Interviewer: The target is Ir-CPI, a Kunitz-type anticoagulant protein from Ixodes ricinus: ANHKGRGRPAKCKLPPDDGPCRARIPSYYFDRKTKTCKEFMYGGCEGNENNFENITTCQEECRAKKV

The starting nanobody, numbered sequentially along its chain, is: QVQLVESGGGLVQPGGSLRLSCAASGFSISSSNIQFVGWFRQAPGQGLEAVAAIFVSTGSTYYADSVKGRFTISRDNSKNTLYLQMNSLRAEDTAVYYCAARRRSSDTGSYAYMYWGQGTLVTVSS

Modelled complex:
């Protein structure tokens, strides 16, 4: 039997935050409404932990919907 | 424990070059716990600007448009050190340069953390 997983990490409940810097770095966040990972343009500094370098990492860490 | 220490700043004439170094301790700059390492700058009276970064997992780089073709970010993982080679310097490159690392968000409950150095001053003036 499989053990129950924990709920999503708290970071996955944060809104996307591109921060005050003006870079346009393709990054990914978990969207609570759709339960999927989406791209956003990260400013390069500050922000929050709902910010991943690639979509796979976002999907794994935030337990995004499987297709 | 975690520490980033910049060095290599100074006074240089326009058109000159400088190489900045950032020695990291308390964490590895190649760790899977690090999303990117990079350089930021703040000129007098200005906001903080991202200059260049290396994304740890992919090795890809970012450069601000204002420095493309003139600045090169690099790292030496064996020395746990990040570098910024700055060529063709201009007066508008005058700023305090900060080394930074963004911790990869892989744990529960924490807000994102940037590790910051204390900065090194670069002055470009005739």
């Amino acid at each position: 039997a499989n053990h129950k997983g924990r709920g999503r990490p708290a970071k996955c409940k944060l809104p996307p935050d591109d921060g005050p810097c003006r870079a346009r770095i393709p990054s990914y966040y978990f969207d609570r409404k759709t339960k999927t990972c989406k791209e956003f343009m990260y400013g390069g500094c500050e922000g929050n932990e709902n910010n991943f370098e690639n979509i796979t990492t976002c999907q794994e860490e935030c337990r995004a919907k499987k297709v | 424990q975690v520490q980033l220490v910049e060095s290599g700043g100074g006074l240089v004439q326009p058109g000159g070059s400088l190489r900045l170094s950032c020695a990291a301790s308390g964490f590895s700059i190649s760790s899977s716990n690090i999303q990117f390492v990079g350089w930021f700058r703040q000129a007098p009276g200005q906001g903080l600007e991202a200059v260049a970064a290396i994304f740890v997992s992919t090795g890809s780089t970012y450069y601000a448009d204002s420095v493309k073709g003139r600045f090169t970010i690099s790292r030496d993982n064996s020395k746990n050190t990040l570098y910024l080679q700055m060529n063709s310097l201009r007066a508008e490159d005058t700023a305090v340069y900060y080394c930074a690392a963004r911790r990869r968000s892989s744990d529960t409950g924490s807000y994102a953390y940037m590790y910051w150095g204390q900065g090194t001053l670069v002055t470009v003036s005739s």

Designer: Structures and binding changes alike are computed predictions, not laboratory measurements.

Interviewer: What do Q35R in the binder's CDR1 and S106R in CDR3 do?

Designer: Together they are predicted to boost binding greatly, and become the baseline. The starting nanobody has no reliable placement on the target. Now R35 hydrogen-bonds to target S27, N51 and the P26 backbone, and rests against E53, whose negative charge may suit arginine. R106 only grazes target K11 and E61, although neither mutation is tested alone.

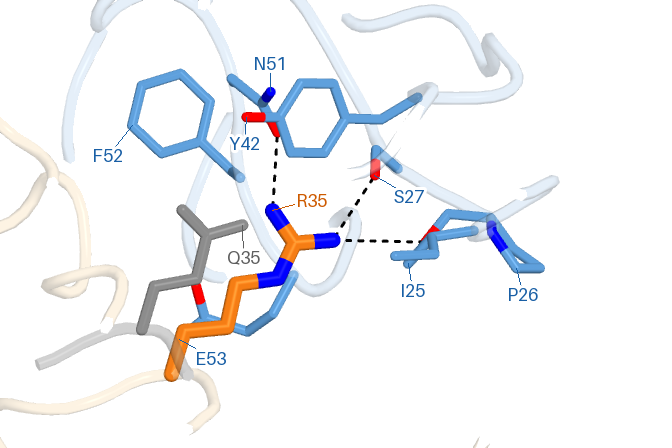
Q35R is shown near target P26, S27, N51 and E53, with the old side chain gray, the new orange and target residues blue. In every panel, a dashed line is a polar contact in that particular model; the text goes by what most predictions agree on, which may be fewer bonds.

Interviewer: How about S32P in CDR1, with Y111P and M114Q in CDR3?

Designer: That design is predicted to diminish binding. Binder M114 lies against target C45, a nonpolar partner, whereas the polar glutamine only skims that area. Position 32 still makes no lasting contact, and 111 still brushes target E49.

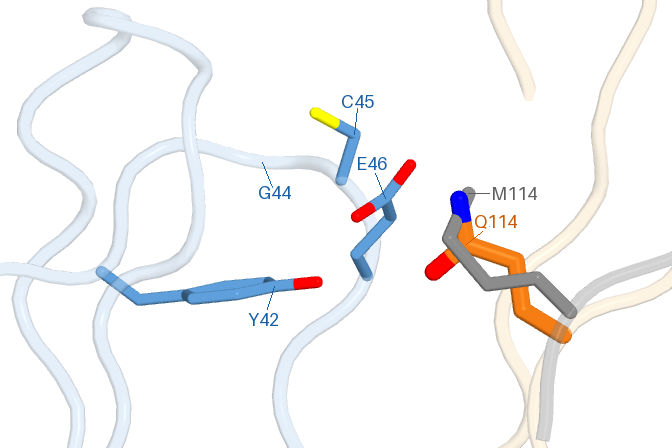
M114Q is shown beside target Y42, G44, C45 and E46.

Interviewer: And F36W, Y62I and R104K, one in each CDR?

Designer: Predicted binding diminishes sharply, and no reliable placement remains. In the baseline, F36 meets target Y42 and G44, Y62 meets target A23, and R104 forms a salt bridge with target E53. Tryptophan may be too bulky, or lysine a poor substitute for arginine's broad charged group, but the effects cannot be separated.

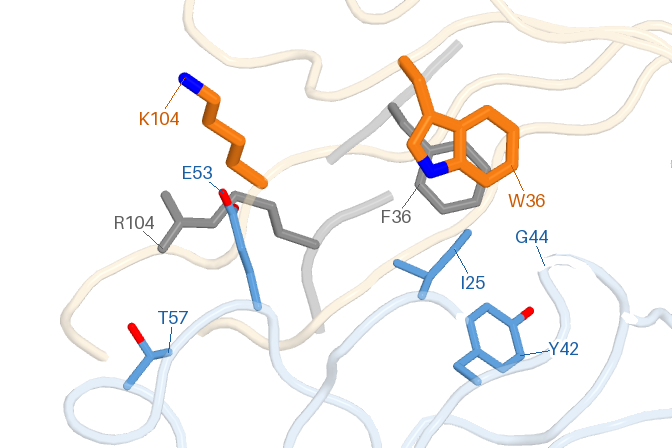
F36W and R104K are shown with target Y42, G44, E53 and T57.

Interviewer: What does M114Q do alone?

Designer: It is predicted to diminish binding greatly. Glutamine keeps the contact with target C45 and hydrogen-bonds to the E46 backbone, but binder R102 loses its bond to target Y42, and binder F36 leaves target G44. Those neighboring losses may outweigh the new bond.

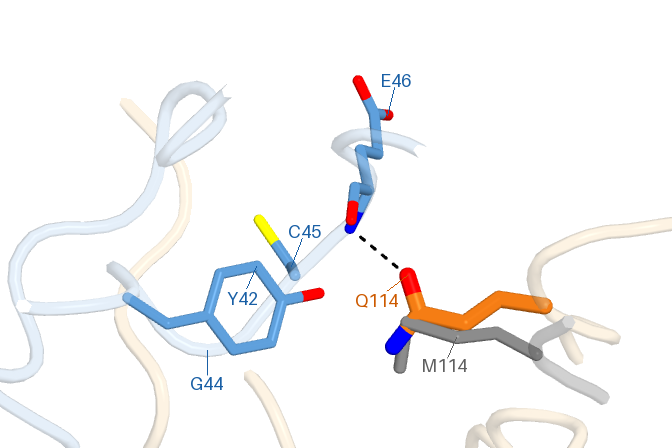
M114Q appears with target C45 and E46.

Interviewer: Suppose D107G, also in CDR3, accompanies M114Q?

Designer: Again, modelled binding is greatly diminished. Position 107 makes no lasting contact either way. Q114 trades target C45 for a hydrogen bond to the G44 backbone, while binder F36 and R102 both stop resting against target Y42.

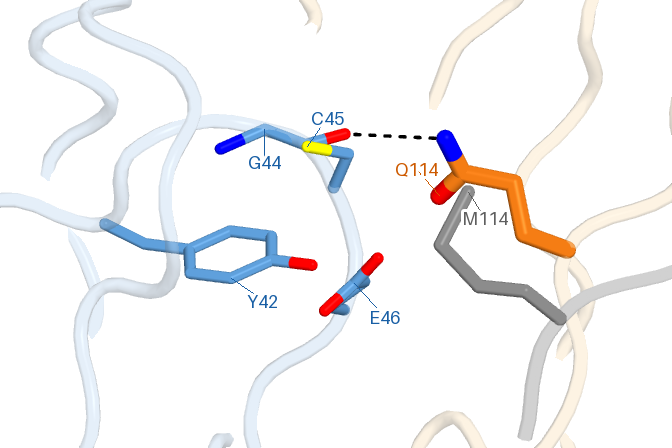
M114Q is drawn near target Y42, G44 and C45.

Interviewer: What comes of T108S, Y113P and M114F, all in CDR3?

Designer: They are predicted to diminish binding severely, leaving no dependable placement. Baseline Y113 lies along target E46, G47 and E49 and bonds to the G47 backbone, while T108 has no stable partner. Proline might distort the loop, or phenylalanine might fit target C45 less well than flexible methionine.

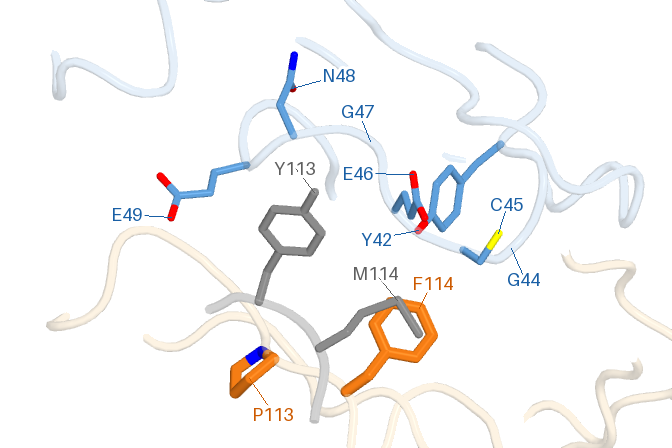
M114F and Y113P are shown along target G44 through E49.

Interviewer: What about F55W in CDR2, with R102N and Y113S in CDR3?

Designer: Expected binding diminishes steeply, and the binder shifts. Position 55 touches target I25 with either ring. R102 hydrogen-bonds to target Y42 and the E46 and N48 backbones, but the shorter asparagine only grazes Y42 and G44. S113 loses the tyrosine's contacts, so shortening both side chains may remove too much support.

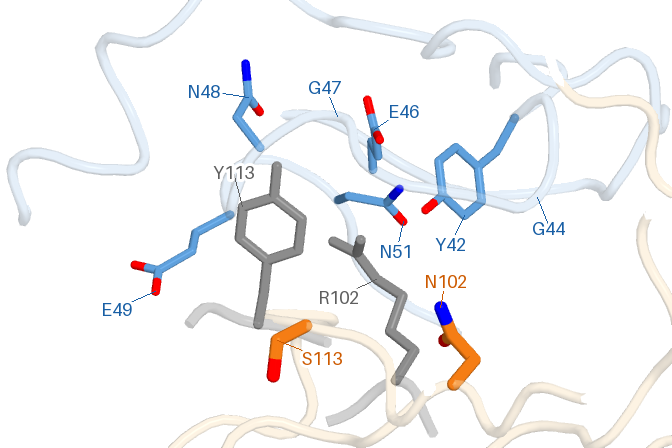
R102N and Y113S are shown with target Y42 and E46 through E49.

Interviewer: And the CDR3 mutations R103D, A112S and Y113A?

Designer: This design is predicted to diminish binding greatly, with no trustworthy placement. Baseline R103 forms a salt bridge with target E49, so aspartate plausibly turns attraction into repulsion. A112 only brushes that glutamate, but Y113A also removes the tyrosine's ring, leaving the cause uncertain.

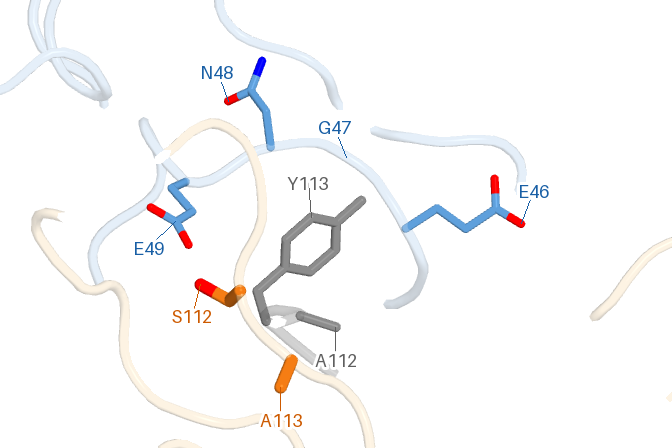
Y113A and A112S appear beside target E46, G47, N48 and E49.

Interviewer: How does R106G with Y113K fare?

Designer: The pair is predicted to diminish binding. Position 106 still skims target K11 and E61, while K113 holds none of the tyrosine's contacts. Binder E49 gains a salt bridge to target R22, but binder F36 and R102 lose interactions with target Y42.

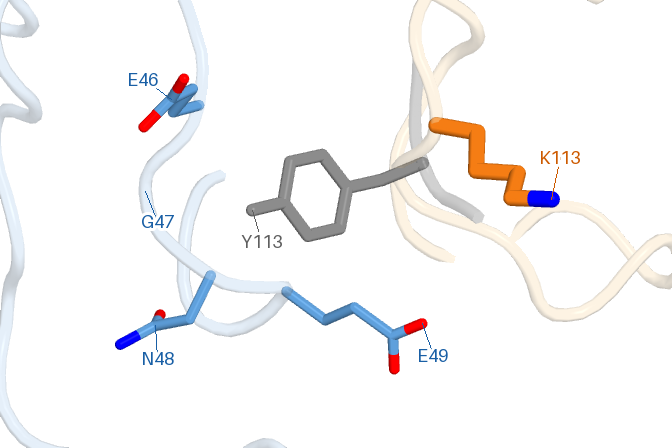
Y113K is shown near target E46 through E49.

Interviewer: What if Y111P and M114Q come without S32P?

Designer: Computed binding is still diminished. P111 grazes target E49 as tyrosine does, and Q114 loosens methionine's contact with target C45. The loss is milder than with M114Q alone, perhaps because proline reshapes the loop.

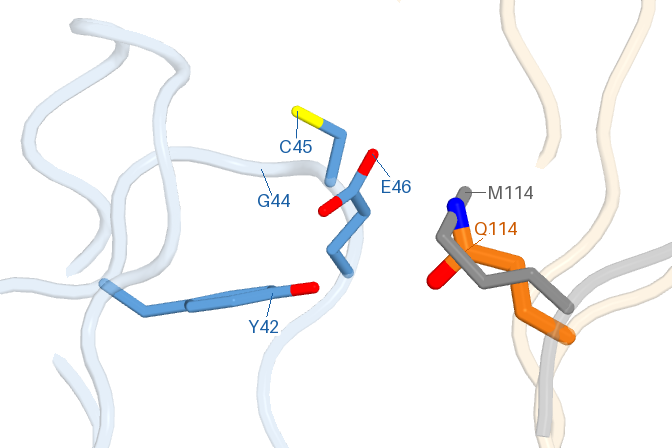
M114Q is drawn with target Y42 and G44 through E46.

Interviewer: And T58S in CDR2, together with D107G and M114Q?

Designer: That combination is predicted to boost binding, and all three join the baseline. Q114 exchanges target C45 for hydrogen bonds to Y42 and the G44 backbone. Position 107, previously unengaged, bonds through its backbone to target E61, possibly helped by glycine's flexibility and lack of charge. Yet those two mutations fare badly without T58S. Serine makes the difference in this setting, though neither it nor threonine has a lasting target contact to explain why.

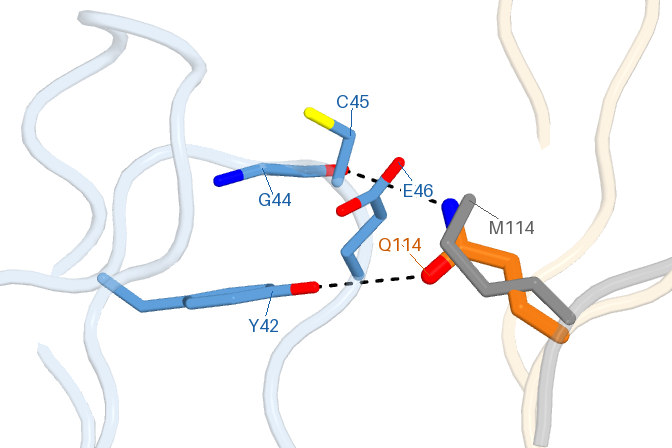
M114Q appears beside target Y42, G44 and C45.

Interviewer: What does R102N do on this baseline?

Designer: Predicted binding is essentially unchanged, so R102 stays. Asparagine keeps the hydrogen bond to target Y42 but loses those to the E46 and N48 backbones. The binder shifts, and new contacts from its residues 108 to 110 with target E61, E53 and K11 may compensate.

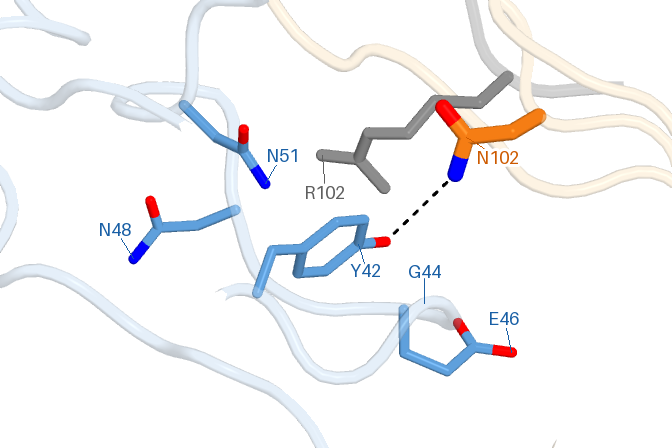
R102N is shown with target Y42, E46 and N48.

Interviewer: How about the reversions R35Q and G107D, plus Y113K?

Designer: They are predicted to diminish binding greatly. Q35 keeps a bond to target N51 but loses P26, S27 and E53. D107 contacts target P9 and A10 instead of E61. K113 bonds to the target's G47 and N48 backbones, though it lacks tyrosine's contact with E46.

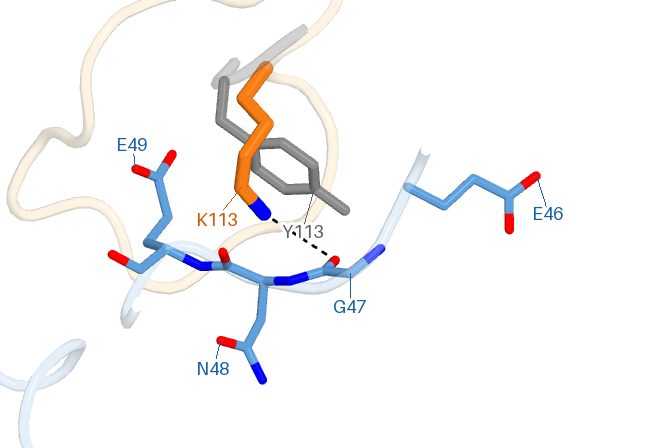
Y113K is drawn alongside target G47, N48 and E49.

Interviewer: And Y113K by itself?

Designer: It is predicted to boost binding slightly, and enters the baseline. Lysine gives up tyrosine's contacts along target E46 through E49, only brushing E49. Its charge may suit this acidic loop, but the contacts do not explain the gain. The previous design's loss therefore seems to involve one or both reversions.

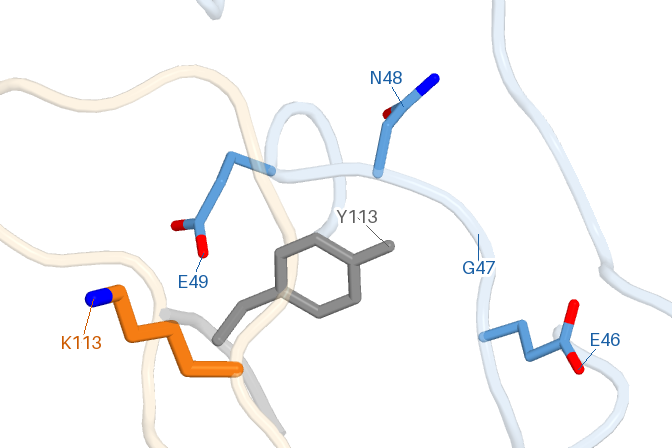
Y113K appears near target E46 and E49.

Interviewer: Which design is best overall?

Designer: The one carrying Q35R, T58S, S106R, D107G, Y113K and M114Q, which together are predicted to boost binding greatly over the start: QVQLVESGGGLVQPGGSLRLSCAASGFSISSSNIRFVGWFRQAPGQGLEAVAAIFVSSGSTYYADSVKGRFTISRDNSKNTLYLQMNSLRAEDTAVYYCAARRRSRGTGSYAKQYWGQGTLVTVSS

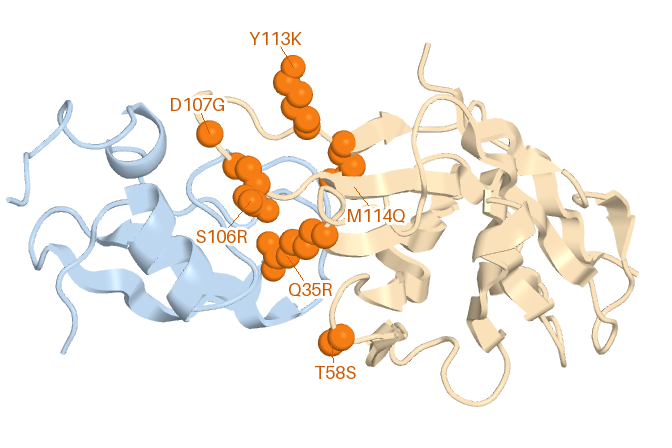
The final complex shows the target in pale blue and the binder in pale orange, with side chains that differ from the start as orange spheres.

Interviewer: What does this target want from a binder?

Designer: The predictions favor arginines at binder 35 and 104 around target E53, with R35 also bonding to target S27 and N51. Hydrophobic and aromatic side chains carry another patch: framework F40, L48 and W116 around target C21 and C45, and binder F36, F55 and Y62 against target Y42, I25 and A23, respectively. Small binder residues S105 and G107 supply hydrogen bonds around target K11, E49 and E61. Most of these roles rest on modelled contacts rather than isolated mutations.

At binder 102, either arginine or asparagine can bond to target Y42, and at 113 lysine has a slight predicted edge over tyrosine. Glutamine at 114 is favored only alongside S58 and G107. The predictions argue against introducing it alone, reverting 35 and 107 together, or using the combinations that enlarge F36, reverse R103's charge or put proline at 113.